A tryptophan sits amid histidines, acidic side chains and other aromatic rings in the site considered here, on a bacterial GP-PDE domain-containing protein. Its partner is a helical minibinder of 79 residues. All structures are modelled, and every effect comes from comparing predicted interfaces, not from measurement.

Target: MDTVRINDRKNCRIIAHRGLSGIECENSMPAFVAAGNRSYFGIETDVHVTSDGKYIIIHDDTTGRVAAGNDHPVEETDYETLRGIMLADRGGLTGRTDLRLPSLDEYFLVCERYGKTSVLELKNHMLPEHVAGIVSAARASGHLEKTVFISFDLDNMIELRRLLPEHRLQFLTGGCDAHTLERLKKYRLDLDIYYPSLTKEIVDEVHANGLEVNCWTCDNAADAERLIGMGVDYITTNILE

Starting binder: YAETKRNLKRFAAGEANSDPLSDAFVESVRSNEYGMALLILRFLRRFPEAEARFVREASERYPGGRERVEFVTRLDEFH

The predicted pose of the binder on its target:
């Protein structure tokens, strides 16, 4: 199994969605290492805050989908319990001891080791102290200057902007109407949009305001070439390279 | 967002009426407030009966509601 190749990326930077999740298990250390050894500009992942205030890597609010039905509510379960969960392999079987929910620090370690930008999604709504704690973890890892924070939660993004006045931040959204554009301009947030909603006009308008465009989740090479032709700055993908 | 998350937790504990949360979900879907819609939808995945009711109300209360709910669900699936 191998990646699907884009003919000409031009200046577009490719981001591995939950690591190289088209090949390895999503949001796992194998997926991060796989992406680290390839041409990706960055590695995207998802962080939640556990019941005891620690940081765990997983997309869903519960573990069942990735753990063969071993289901726990992530933000209501302690870190040690979550770290002990064995994830399913791509065949749906448990048994590999290298398939565990990663810690935030382990994710930063891989990104730093391979010189990859961390694209880190803050899941759900976080208290300001947890947003600060995540920024502190990025700083302590030495990887803060190569970390881009993203979230669907505007209040998370506003708090991130307060803590990091000059940092790259991307606002996740399903579309970009005039209301969305005003939010991007007000808080100086790049656009990170569901790619079928993206048009050349939107790209041009975001660029006219000095901001960048990422889009997701594009696994089709022809669609990626069209997006690149529109001038998008990043494409987030499970399988393209 | 903080208030909605507190209300979701109270709902999960059996301490709150779900009608304000359903209204918040419906309004977030209608107004393309994707962050709020996803916050509520993802939490409700743990409570199938409440999820089914909220999805039905958002789908039926306004013209185009069904399509908007399907769109939000696709966003959750893709990111």
């Amino acid at each position: 199994m191998d990646t699907v190749r884009i003919n000409d990326r031009k200046n577009c930077r490719i981001i591995a969605h939950r690591g190289l999740s088209g090949i390895e298990c999503e949001n796992s250390m194998p997926a991060f290492v796989a992406a680290g050894n390839r041409s990706y500009f960055g590695i995207e992942t998802d962080v939640h805050v556990t019941s005891d205030g620690k940081y765990i890597i997983i997309h869903d609010d519960t573990t069942g989908r990735v753990a063969a039905g071993n289901d726990h509510p992530v933000e209501e379960t302690d870190y040690e319990t979550l770290r002990g969960i064995m994830l399913a392999d791509r065949g749906g079987l448990t048994g590999r001891t290298d398939l565990r929910l990663p810690s935030l620090d382990e994710y930063f370690l891989v990104c730093e080791r391979y010189g990859k930008t961390s694209v880190l999604e803050l899941k759900n709504h976080m208290l300001p102290e947890h947003v600060a704690g995540i920024v502190s973890a990025a700083r302590a890892s030495g990887h803060l200057e190569k970390t881009v924070f993203i979230s669907f939660d505007l209040d998370n993004m506003i708090e991130l902007r307060r803590l990091l006045p000059e940092h790259r931040l991307q606002f996740l959204t399903g579309g970009c109407d005039a209301h969305t554009l005003e939010r991007l301009k007000k808080y100086r947030l790049d656009l990170d949009i569901y790619y079928p909603s993206l048009t050349k006009e939107i790209v041009d308008e975001v660029h006219a305001n000095g901001l960048e465009v990422n889009c997701w989740t594009c696994d089709n090479a022809a669609d990626a070439e069209r997006l690149i032709g529109m001038g998008v700055d990043y494409i987030t993908t499970n399988i393209l390279e | 967002y903080a208030e909605t998350k507190r209300n979701l937790k109270r709902f999960a504990a059996g301490e709150a009426n779900s009608d304000p949360l359903s209204d918040a979900f419906v309004e977030s879907v209608r107004s393309n407030e994707y962050g709020m819609a996803l916050l509520i939808l993802r939490f409700l995945r743990r409570f199938p009966e409440a999820e089914a009711r909220f999805v039905r109300e958002a789908s039926e209360r306004y013209p185009g509601g069904r399509e908007r709910v399907e769109f939000v669900t696709r966003l959750d699936e893709f990111h």

The tryptophan is target W216, and binder L75, F78 and H79 gather around it. Mutations always refer to the binder, and each variant is built on and compared with the template, the best design so far.

We begin with L75Y. This leucine in helix 5 rests against target G174, Y194 and W216. The mutation is predicted to be strongly deleterious. No reliable bound arrangement emerges, perhaps because the space is too tight for a rigid phenol ring.

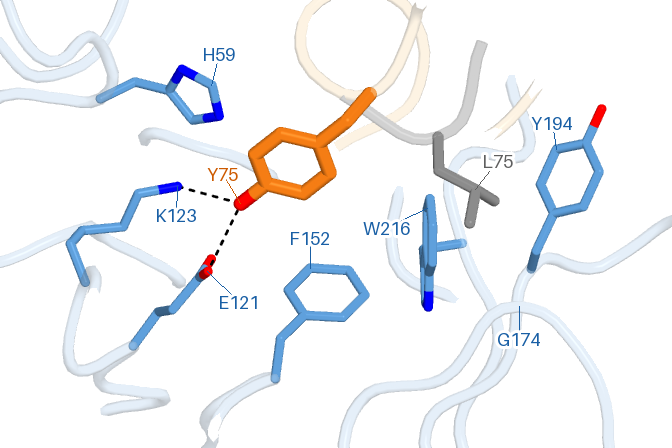
L75Y, with the old side chain gray, the new one orange and target residues, including G174, Y194 and W216, blue. Each close-up shows one of several predicted models, with close polar atoms joined by dashes; some don't hold up in repeat predictions, and the text doesn't count them.

In G35V/R74W/H79W, the glycine and arginine only graze target F152 and Y194, respectively. Terminal H79 lies against target F152, L172 and W216, hydrogen-bonds to E121, and uses its backbone to bond with H17, R18 and H59. This variant is computed to be highly unfavorable. It cannot be placed with confidence; all three residues grow, so crowding is plausible.

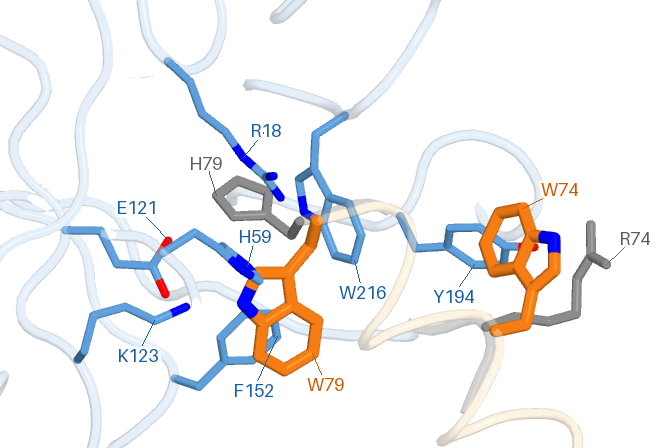
H79W and R74W with target E121, F152, Y194 and W216.

Next is Y34F/L39Q/F78L. In helix 3, Y34 touches target G174 and L39 touches target N124, while F78 in helix 5 meets target Y194 and W216. The variant is expected to be a stronger binder and becomes the template. F34 and L78 preserve the old contacts, and Q39 hydrogen-bonds to the backbone of target H125. An amide may suit that polar loop, but no mutation is tested alone.

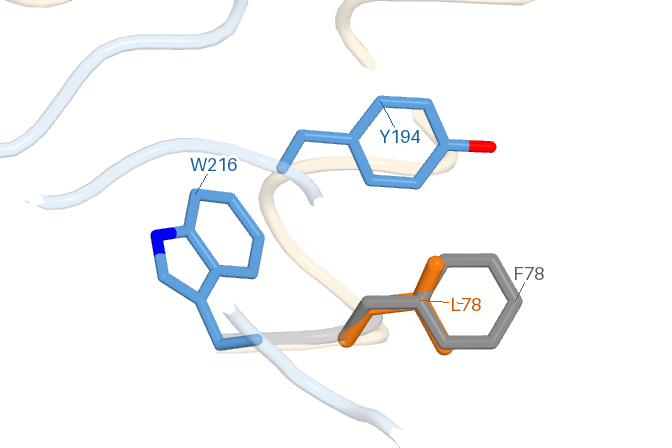
F78L beside target Y194 and W216.

Y1S/R42D/H79F alters both termini and helix 3. Y1 lies on target H125 and D153 through D155, R42 contacts target D61 near K123, and H79 bonds to target E121. The prediction is strongly deleterious, with no dependable complex. An aspartate facing D61 could be repelled, and phenylalanine cannot replace the histidine's side-chain bond, but the causes are entangled.

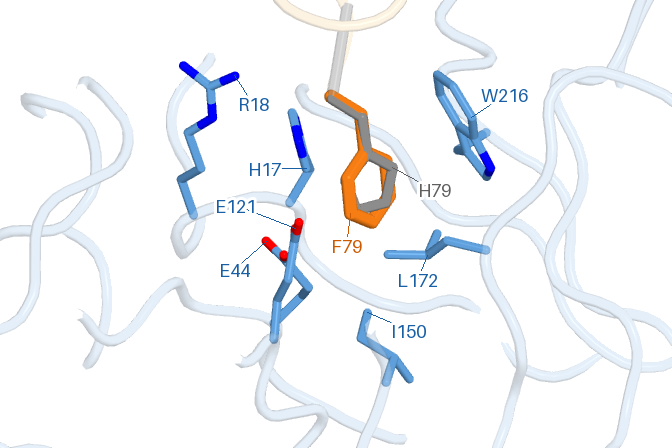
H79F among target H17, E121, L172 and W216.

Q39F removes the amide that bonds to the backbone of target H125. It is computed to be highly favorable and is carried forward. F39 itself finds no lasting partner. Elsewhere, binder N32 gains hydrogen bonds to target T173 and T180, and Y1 trades some packing for a hydrogen bond to target D153. The benefit may therefore come from a shift in how the binder sits.

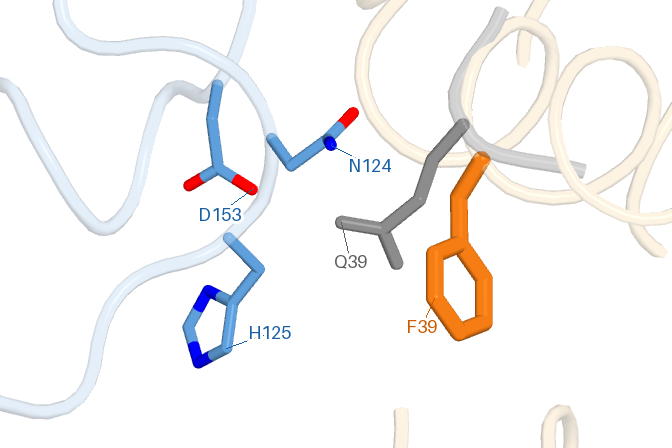
Q39F near target N124, H125 and D153.

F71I/L75F/E77R reworks helix 5, where F71 and L75 share target G174 and Y194, and the E77 backbone bonds to target R18. A much weaker binder is expected. Its placement is uncertain, as with L75Y, which again suggests that a ring fits poorly at position 75.

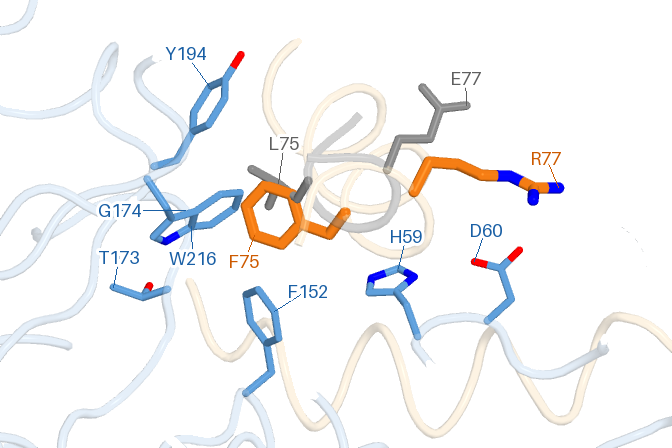
L75F and E77R with target H59, G174, Y194 and W216.

L8A shortens a helix 1 residue that has no persistent contact with the target. It is predicted to be strongly deleterious. A8 makes no contact either, yet binder N32 loses its hold on target T173, G175 and T180. Local contacts do not explain this distant effect.

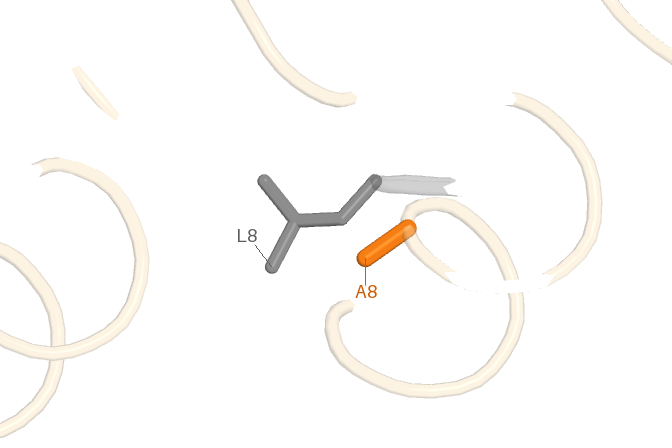
L8A, with the old binder laid onto the new pose and no target residue close enough to draw.

R68Q removes a charge from helix 5, at a position without a steady target partner. The mutation is predicted to be neutral, and the template stands. Q68 also stays out of contact. The bond from binder N32 to target T180 and the salt bridge from binder R42 to target D61 both lapse, apparently at little cost.

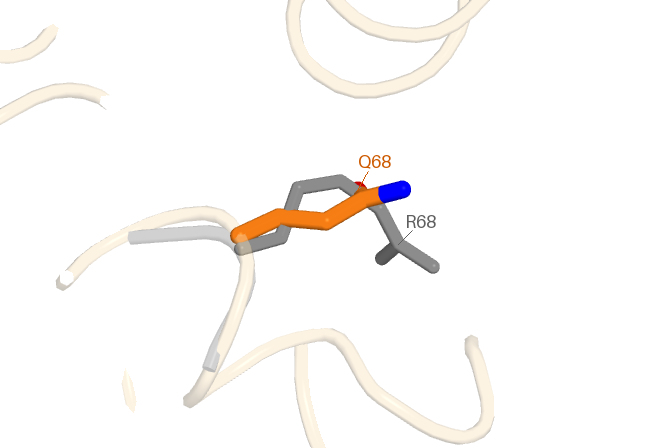
R68Q, with no target residue near enough to show.

F39Q/A52E/V55I restores the glutamine and changes two helix 4 positions; none of the outgoing residues steadily touches the target. The combination is computed to be favorable and becomes the template. Q39 meets target N124 and regains its bond to H125, while E52 and I55 stay off the interface. Since phenylalanine earlier outperformed glutamine, the helix 4 changes may help indirectly, though the contacts do not show how.

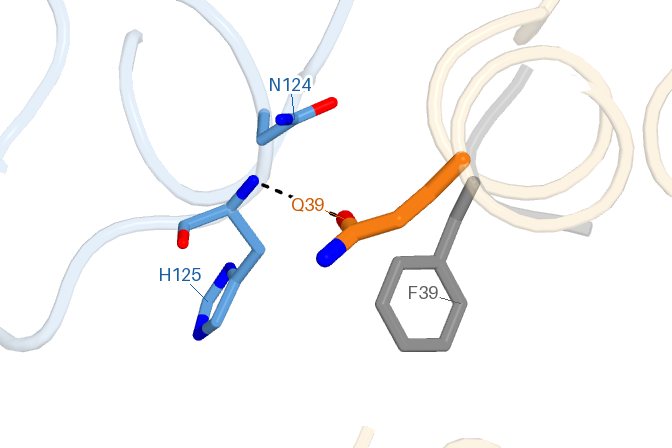
F39Q beside target N124 and H125.

L8A/R68Q/E77R combines mutations seen before. Of the old residues, only E77 engages the target, through a backbone bond to R18. The predicted effect is neutral, so the template is unchanged. R77 keeps that bond, which needs no particular side chain. Note that the earlier cost of L8A seems to depend on the surrounding sequence.

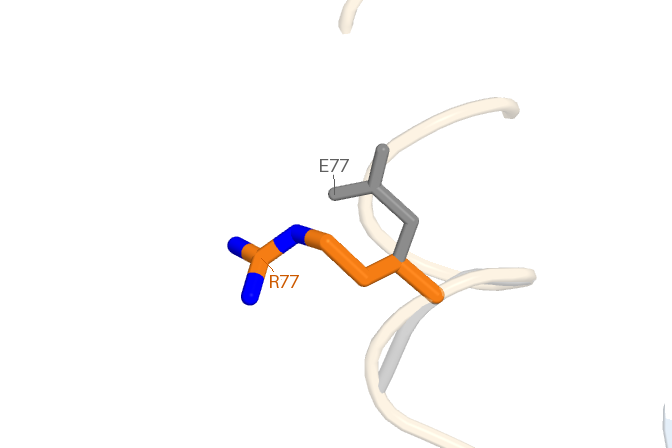
E77R, with no target residue within drawing range.

In S31F/F34D/L75V, S31 of helix 2 brushes target H179 and T180, F34 covers target T173 and G174, and L75 spans target G174, Y194 and W216. The variant is expected to bind much more weakly. F31 reaches H179, D34 bonds to the G174 backbone, and V75 touches target F152 and W216 but leaves G174 and Y194. Reduced nonpolar coverage is a likely cause.

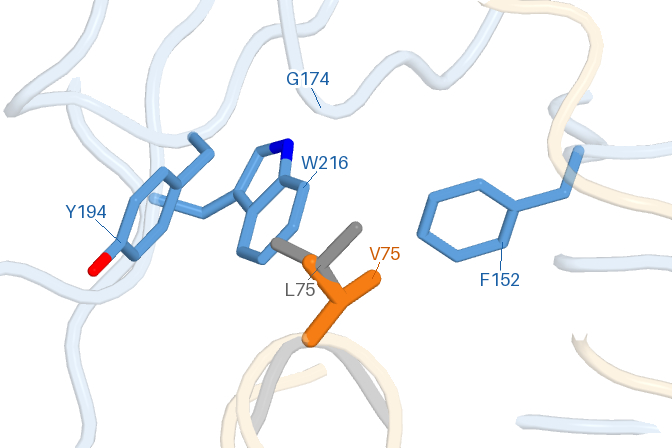
L75V among target F152, G174, Y194 and W216.

F34S/G35I/Q39N lies wholly in helix 3. F34 rests on target T173 and G174, G35 shares a backbone hydrogen bond with target F152, and Q39 bonds to target H125. The set is computed to be highly unfavorable. S34 and N39 scarcely reach the target, and I35 presses against target N124, F152 and D153 without the backbone bond. The added packing apparently cannot repay these losses.

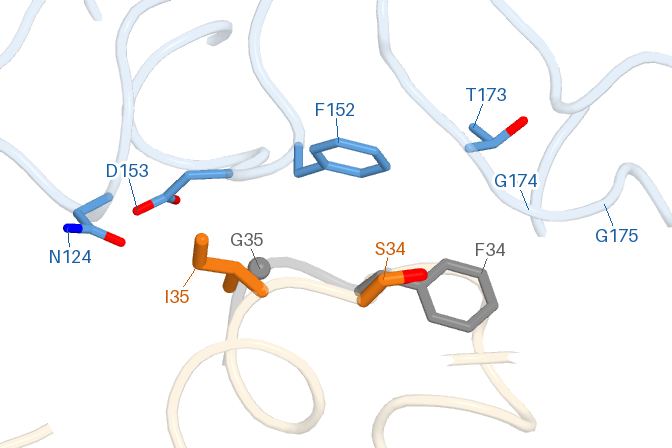
G35I and F34S with target N124, F152, D153 and G174.

N32T changes a loop residue that touches target G175 and hydrogen-bonds to T173 and T180. It is predicted to be deleterious. T32 keeps these contacts, but binder F71 leaves target G174, and the H79 backbone exchanges target H59 for R18. The branched side chain may nudge the binder out of position.

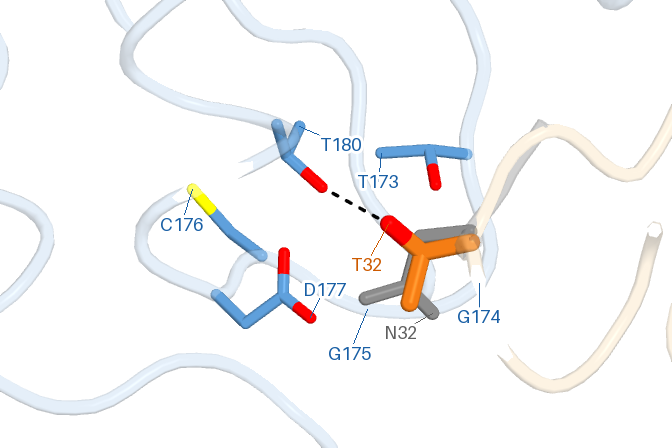
N32T beside target T173, G175 and T180.

S31E/N32I/H79S replaces that same asparagine, its lightly engaged neighbor, and the histidine bonded to target E121. A far weaker binder is expected. E31 only skims the target, I32 touches target G175 and D177 without hydrogen bonds, and S79 loses target E44, E121 and L172. Weakening two separate anchors probably explains the result.

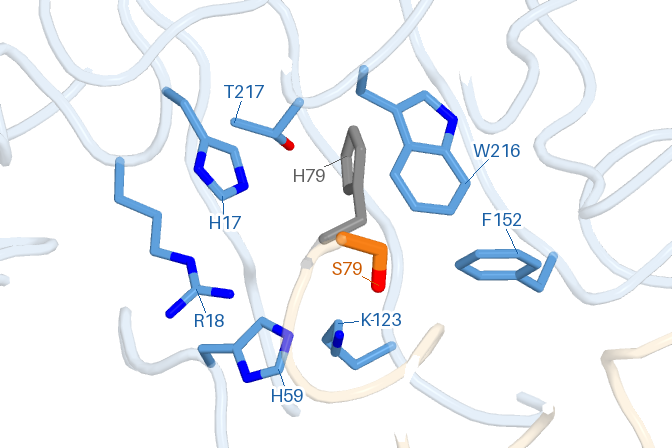
H79S with target H17, H59, F152 and W216.

Now take R46K/F71H/L75I. R46 in helix 3 touches target T62 and pairs with E76, while F71 and L75 both cover target G174 and Y194. The variant is computed to be unfavorable. K46 retains only the salt bridge, neither H71 nor I75 reaches G174, and binder N32 loses its hydrogen bonds. Shape may matter here even where charge or hydrophobicity is conserved.

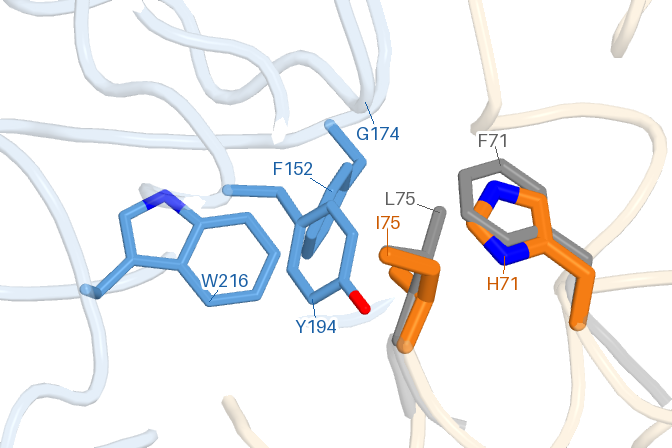
L75I and F71H with target F152, G174, Y194 and W216.

H79L changes only the terminal histidine, which bonds to target E121 and lies against E44, F152, L172 and W216. It is predicted to be neutral and is not adopted. L79 gives up both glutamates but keeps the nonpolar contacts and the backbone bonds to target H17 and H59. Filling this pocket may thus matter more than bonding to E121.

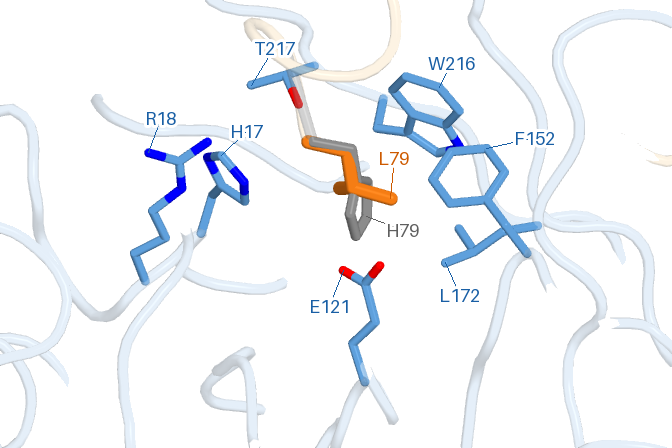
H79L among target E121, F152, L172 and W216.

In E33D/F43A/L78I, loop residue E33 bonds to target H179 and pairs with R183, F43 of helix 3 grazes target D61, and L78 lies on target Y194 and W216. The outcome is predicted to be strongly deleterious. D33 keeps the salt bridge but loses H179, A43 makes no steady contact, and I78 retains the leucine's partners. Contacts elsewhere are both gained and lost, leaving the cause unclear.

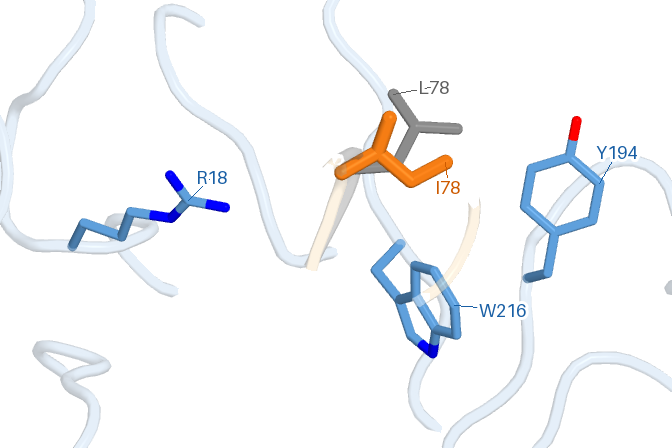
L78I with target R18, Y194 and W216.

The best design overall is Y34F/L39Q/A52E/V55I/F78L. Its interface is modelled with confidence, and it is expected to be a much stronger binder than the starting design.

Final binder: YAETKRNLKRFAAGEANSDPLSDAFVESVRSNEFGMALQILRFLRRFPEAEERFIREASERYPGGRERVEFVTRLDELH

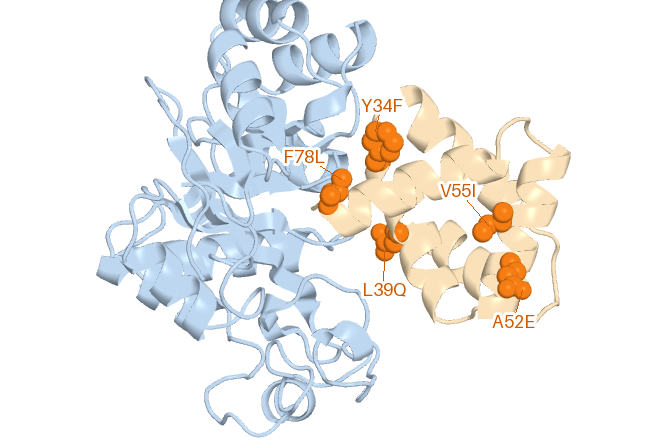
The final complex, with the target pale blue, the binder pale orange and side chains that differ from the start as orange spheres.

The predictions favor a binder that covers target G174, Y194 and W216 with well-fitted nonpolar side chains: phenylalanine at 34 and 71, and leucine at 75 and 78. Position 79 accepts histidine or leucine against target F152, L172 and W216, with its backbone bonded to H17 and H59. Around this core, the favored design uses N32 for hydrogen bonds to target T173 and T180, G35 for a backbone bond to target F152, and Y1 and Q39 to engage target D153 and H125. E33 and R46 supply charges opposite to target R183 and E76.

The predictions argue against tyrosine at 75 and threonine at 32. Less directly, since these come from combined mutations, they also disfavor other replacements at 75, larger rings or serine at 79, small polar residues at 34, and branched residues at 35. Positions without a steady target contact, such as 8, still need checking in each new sequence.